The surface this binder covers is mostly loops, gathered around short strands and bits of helix, on a phage tail collar domain-containing protein from Pseudomonadota.

The target's sequence: MKTALLAAAIATLAAPMPAYAGNDPFVGEIMLFSARYCPEDWVEADGRLLPIRGYDVLYTLLGNSYGGDGKTNFALPDLRKAIPAAATDQQKQLRYCIAMRGDYPRHP

The starting minibinder, 70 residues long: HHHHHRSPEERQRILAELLRIAQEIIRRIGGAELRHIRIQPLDPDGTLFLVRVYYIRDGREYYEEFRYRN

Folding the sequences together gives this model.
């Protein structure tokens, strides 16, 4: 008698969904972006400290979970080492960016 | 785990792991171009995450979604 161990893979069986159902980025959303700088309203996830004042919503999501004193500042995650190796092979400058604004992206 | 407090270094590793998984999903789909990745903790302690991986395939936009418990 064999015990069949079904690997409870974290395989989400959800079929691909039509995307862009009106959800512009949430604050704290992460994007892999191909440019020297993150776009407007995004900041590179490079571990830097940000003041809580002016970044209140992002701080509500991250807290000081990645560092900072949690009173006047907090740190972003540092994702520079998580960049895929294919990026370096393709001569692209990829970086992870974190959205600082989410609900109402500004478009000139 | 059984504590609600994670060090910043541990949170870094978890986040990097989520991004690695998301990129693997894109690779397995084939013919997909990554757009962006939404990572949201579902609990205050950051032990359960909802991850959406947005991509383009055949000129159409899709996302795949998974949950991750660390």

The binder lays its helix against the target's S65, Y66, P77, D78 and L79, and pairs its first strand with the target's strand around I30. From here on, numbered positions belong to the binder, and names such as E29 to the target. Every structure and binding verdict is computed, not measured. Each round edits the running best, and only improvements are carried forward.

We begin with R to T at position 38 and E to R at position 64. The arginine lies against F26 and forms a salt bridge with E29, while the glutamate grazes A14 and P16. Suppose both edits were present: would the predicted binding be poorer? Yes, poorer, and the model cannot place the binder reliably. The lost salt bridge is a plausible cause, though the edits are not separated.

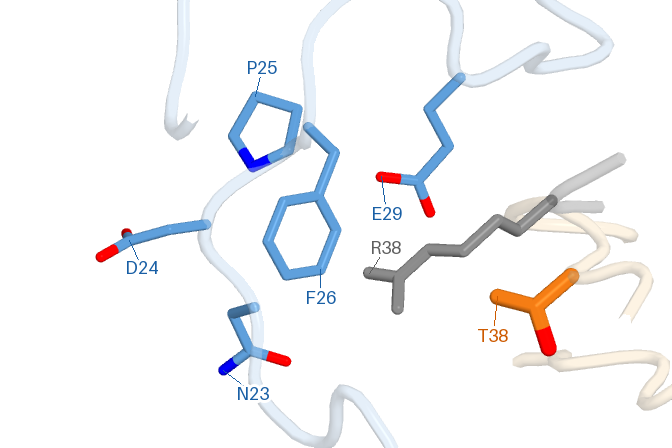
R to T at position 38 near the target's F26 and E29, with the old side chain gray, the new one orange and target residues blue. Dashes in these pictures mark polar contacts in a single prediction; only those that persist from model to model count as bonds in the text.

Next come Q to R at position 12 and R to E at position 60. The helix glutamine rests on P77 and D78 and hydrogen-bonds to the D78 backbone; the arginine has no lasting contact. Is this variant predicted to be the better binder? No, predicted worse, with no dependable placement. Arginine may be too long for the glutamine's hydrogen bond, but the charge reversal could also matter.

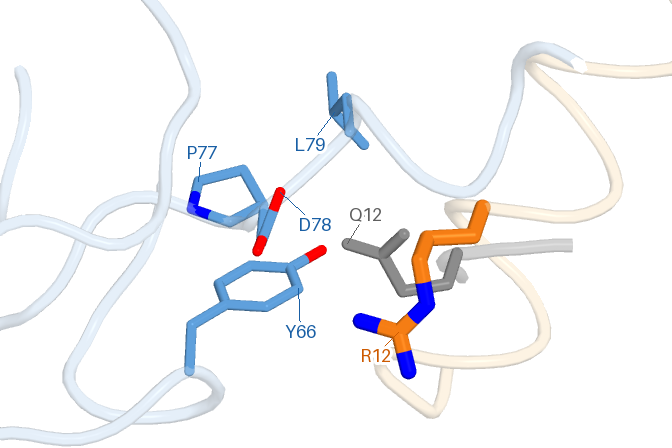
Q to R at position 12, beside P77 and D78.

Now take A to R at position 16, a helix site with no regular contact, and Y to E at position 62, where tyrosine brushes M17 and A19. Is this variant predicted to bind worse than the running best? No, they are comparable. The binder shifts, the arginine hydrogen-bonds to the D78 backbone, and the glutamate makes no stable contact. An extra hydrogen bond need not bring a net gain.

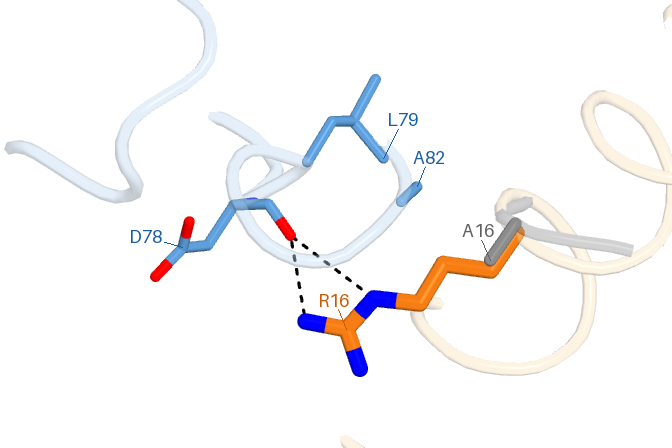
A to R at position 16, with D78, L79 and A82.

Consider Q to R at position 40, a first-strand glutamine with no persistent contact. Which direction does the predicted affinity move? Upward, and this becomes the running best. The arginine forms a salt bridge with E29, lies against F26 and hydrogen-bonds to the D24 backbone. A long, positive side chain seems to suit this acidic and aromatic patch. The binder also shifts: positions 19 and 23 gain A82, position 34 trades L32 for P84, and hydrogen bonds from position 23 to Y96 and position 36 to E29 disappear.

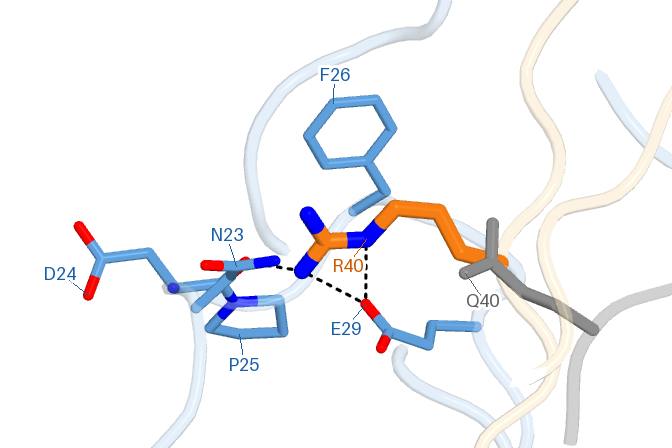
Q to R at position 40, with D24, F26 and E29.

The next round pairs R to W at position 27, which stays clear of the target, with P to Y at position 44, a loop proline nestled against Y104, R106 and H107. What would you expect? Expect much weaker binding, with no trustworthy modelled arrangement. Tyrosine may crowd this spot or loosen the loop, although the tryptophan could contribute.

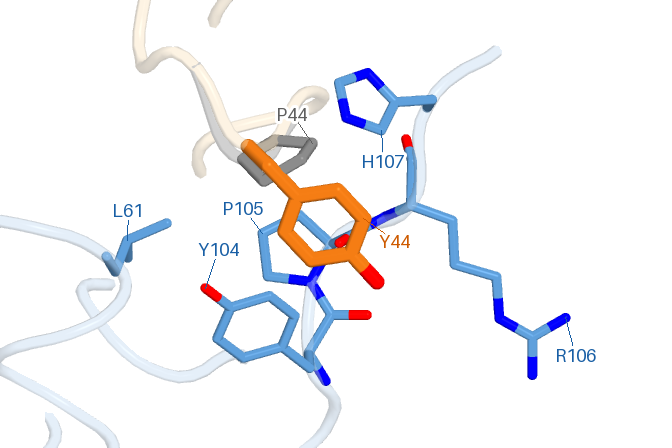
P to Y at position 44, overlaid on the earlier pose, near Y104, R106 and H107.

Take E to L at position 33, which has no settled contact, with R to V at position 40, whose arginine engages D24, F26 and E29. Before these go on the order sheet, are they predicted to hurt binding? Yes, badly, and the docking becomes uncertain. Valine has neither arginine's reach nor its charge, which probably explains much of the loss.

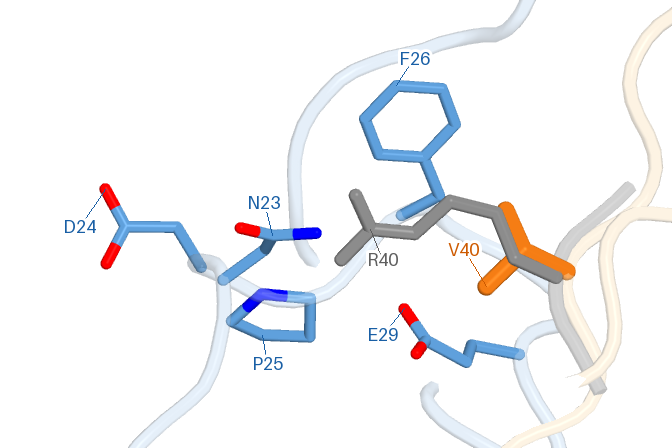
R to V at position 40, overlaid on the earlier pose, near D24, F26 and E29.

Now we have L to P at position 19 and I to V at position 37. The helix leucine touches L79, A82 and Y96, and the isoleucine's backbone now pairs with L32. With both present, would the model see a poorer binder? Yes, far poorer, and it finds no convincing fit. Proline tends to break helices, making it the likelier cause, though valine is not cleared.

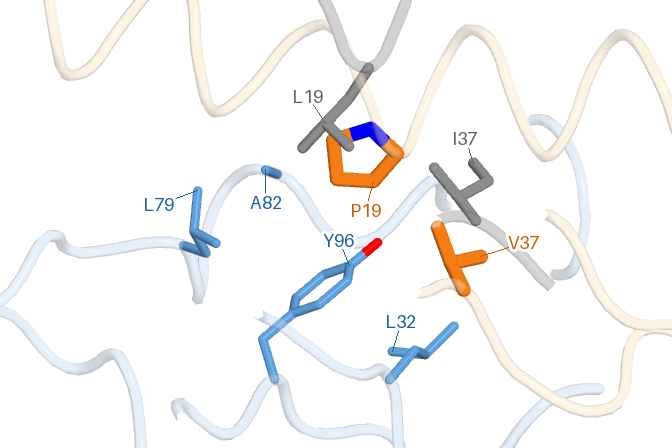
L to P at position 19 and I to V at position 37, with L32, L79, A82 and Y96.

Try P to R at position 8, where proline sits near the helix's start against S65 and Y66. Is this predicted to be the better binder? No, predicted far worse, without a reliable complex. Proline can both start a helix and fit snugly against an aromatic ring, and flexible arginine probably does neither as well.

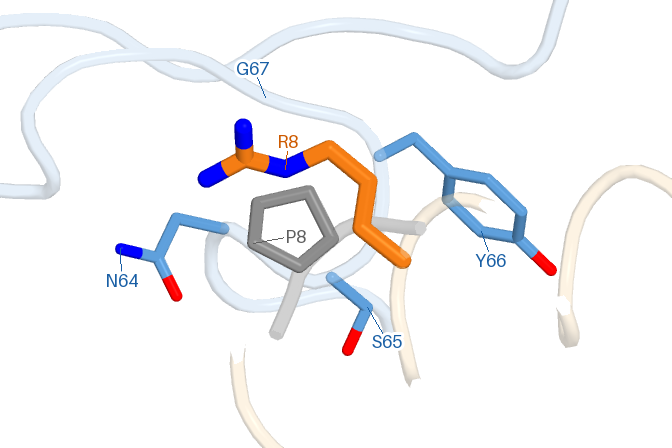
P to R at position 8, beside S65 and Y66.

Then comes L to W at position 42, a loop leucine that only skims P105 and R106. Is the variant modelled as worse than the running best? Yes, much worse, and its position on the target is unresolved. Such light contacts do not explain the loss; the bulky ring may distort the loop.

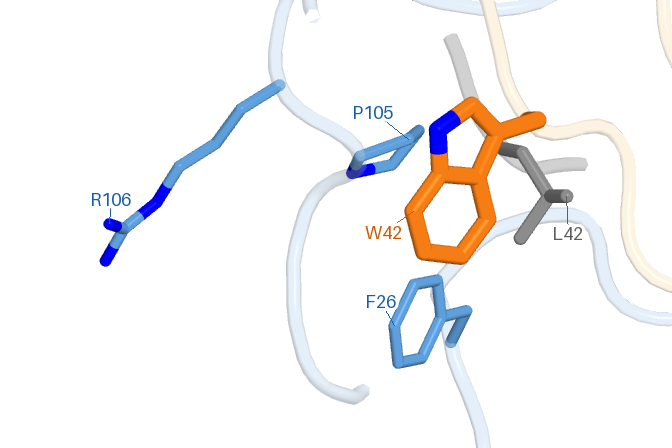
L to W at position 42, overlaid on the earlier pose, near F26, P105 and R106.

This round combines I to V at position 37, paired by its backbone with L32, and P to M at position 41, where proline lies against G28, E29 and P105. Which way does the computed affinity go? Sharply downward, with no secure docking. The compact proline may suit this corner, but valine appears in an earlier loss too, so the blame cannot be assigned.

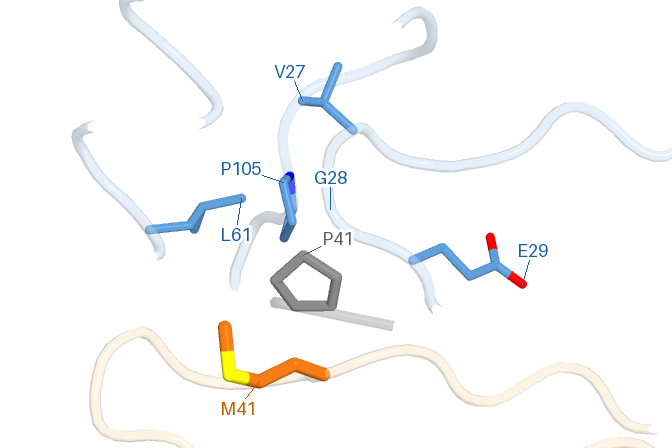
P to M at position 41, with G28, E29 and P105.

Consider L to V at position 34, whose leucine rests on P84, and R to F at position 40, again replacing the partner of D24, F26 and E29. What would you expect? Much weaker predicted binding, and no well-defined complex. Phenylalanine might stack with F26 but cannot form the salt bridge or hydrogen bond. The shorter valine may add to the cost.

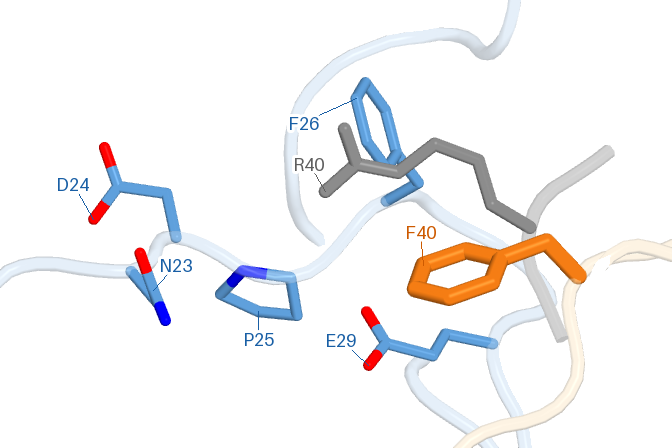
R to F at position 40, with D24, F26 and E29.

Here is I to Y at position 37, the strand residue paired with L32. Before we order it, does the prediction say it hurts? Yes, severely, and the model settles on no clear placement. Tyrosine could make the same backbone bond, so its size or polar tip is probably the problem.

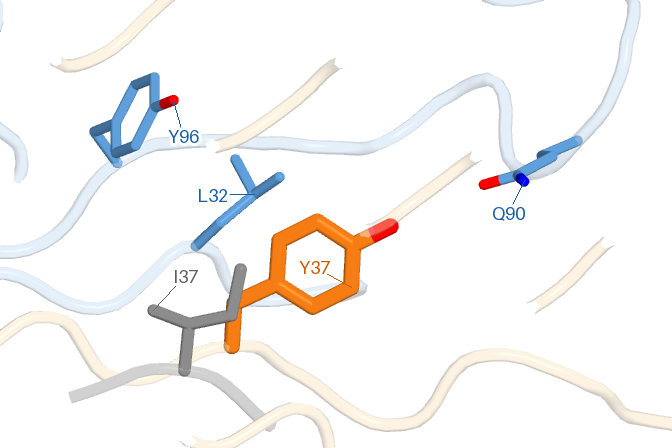
I to Y at position 37, with L32, Q90 and Y96.

Now take two loop edits, D to N at position 43 and G to L at position 46. The aspartate lightly touches L61, P105, R106 and P108, and the glycine holds no contact. Suppose both were present: would predicted binding be poorer? No, far better, and both join the running best. Asparagine keeps the same light contacts, leucine settles against L61 and L62, and position 44 gains P105. Covering those hydrophobic side chains is the likeliest benefit, though the edits arrive together.

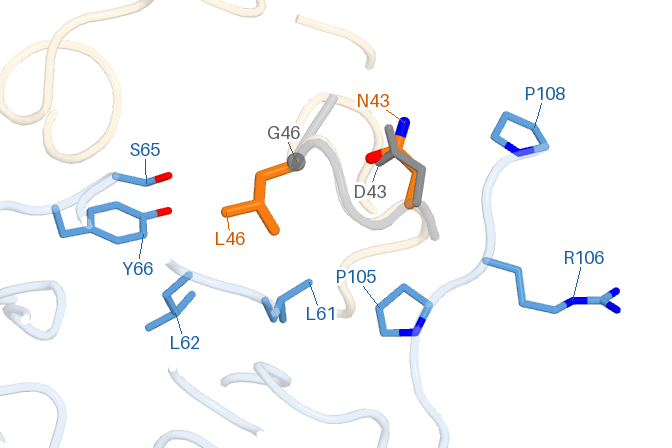
D to N at position 43 and G to L at position 46, with L61, L62, P105 and R106.

Next are L to A at position 19, which touches L79, A82 and Y96, and R to A at position 35, which has no firm contact. Is this predicted to be the better binder? No, predicted comparable. Position 19 keeps only Y96, position 35 grazes Y20, and position 23 regains its hydrogen bond to Y96. Alanine favors helices, which supports the idea that proline's earlier trouble lay in the backbone.

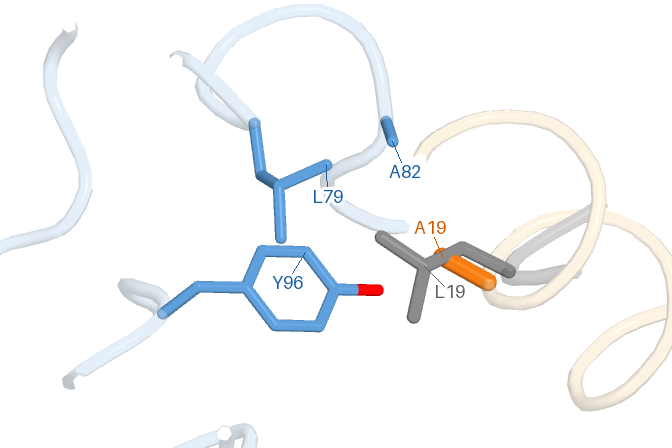
L to A at position 19, with L79, A82 and Y96.

Try N to S at position 43, where asparagine brushes L61, P105, R106 and P108. Is the variant computed to be worse than the running best? No, they are comparable. Serine skims L61, P105 and H107, and the binder shifts, losing contacts from position 8 to G67, 38 to Y20 and 44 to H107. Asparagine itself seems dispensable.

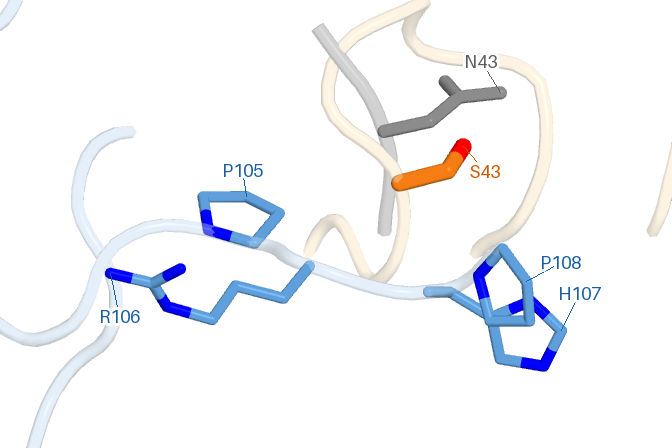
N to S at position 43, with P105, R106, H107 and P108.

Consider L to N at position 15 with R to Q at position 60. The helix leucine sits among I30, Y66, P77 and L79, while the arginine just reaches L13. Where does the predicted affinity move? Far downward, with no credible docking. Burying a polar amide in that hydrophobic pocket is the probable cause, although it is not tested alone.

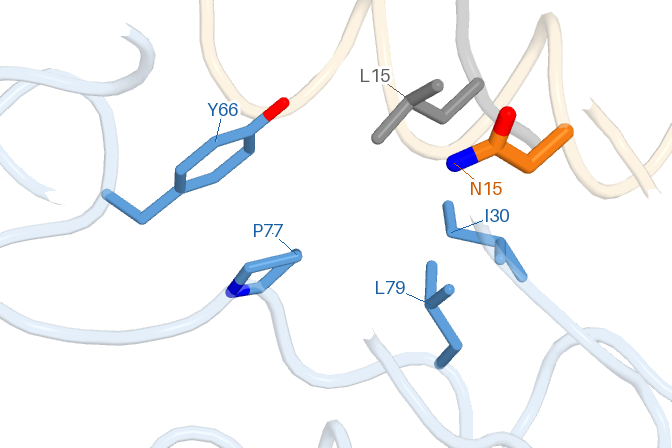
L to N at position 15, among I30, Y66, P77 and L79.

Now comes Q to V at position 12, where glutamine touches D78 and hydrogen-bonds to its backbone. What would you expect? Weaker binding, by the prediction. Valine leans on Y66 and P77 instead, and those contacts apparently do not repay the lost hydrogen bond. It is also a poorer helix former.

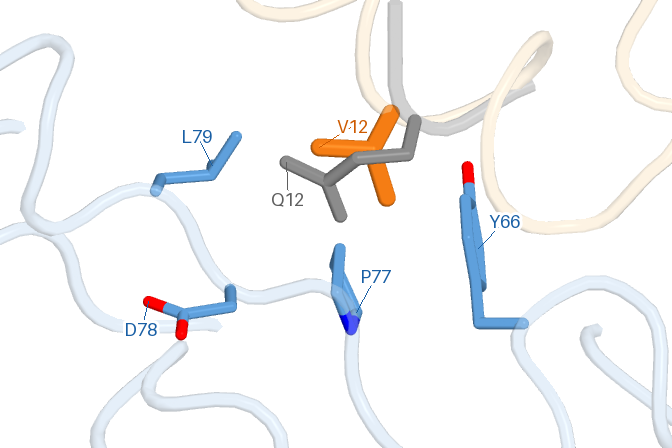
Q to V at position 12, with Y66, P77 and D78.

Take L to G at position 46, whose leucine covers L61 and L62, and G to N at position 59, which sits off the interface. Before I order these, are they predicted to hurt? Yes, greatly. Neither new residue holds a contact, and position 44 loses P105, though position 41 gains L61. The asparagine at position 43 remains, so this points to leucine as the source of the earlier gain, with position 59 left as a doubt.

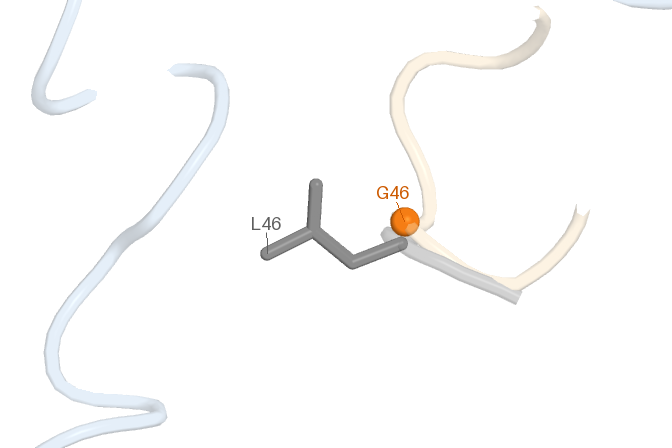
L to G at position 46, with the old binder overlaid on the new pose and no target residue close enough to draw.

The best design overall carries Q to R at position 40, D to N at position 43 and G to L at position 46. It is predicted to bind far better than the start, with a confidently modelled interface.

Its sequence: HHHHHRSPEERQRILAELLRIAQEIIRRIGGAELRHIRIRPLNPDLTLFLVRVYYIRDGREYYEEFRYRN

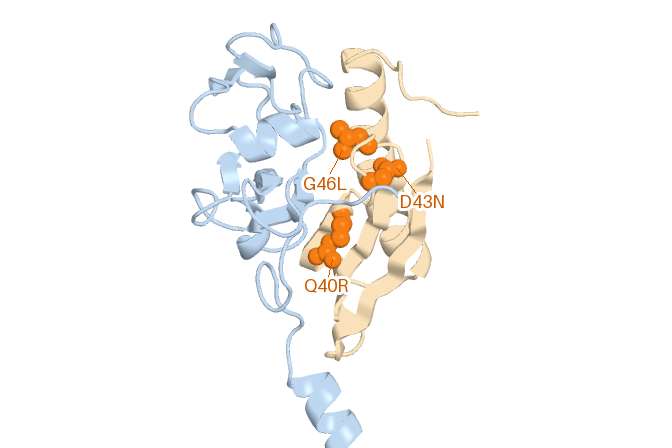
The final complex, with the target pale blue, the binder pale orange and the changed side chains as orange spheres.

What does this target want? Along the helix, the predictions favor proline at position 8 against S65 and Y66, glutamine at 12 for the D78 backbone, and leucine at 15 in the pocket of I30, Y66, P77 and L79. Along the strand, they favor backbone pairing from positions 37 and 39 to L32 and I30, with arginines at 38 and 40 meeting E29. Further on, they favor leucine at 46 over L61 and L62, and probably prolines at 41 and 44 beside P105. Position 19 appears to accept alanine, and 43 serine.

They disfavor tyrosine at 37, tryptophan at 42, arginine at 8 and valine at 12. Less certainly, because the evidence comes from paired edits, they argue against proline at 19, a polar residue at 15, glycine at 46 and losing the positive charge at 38 or 40.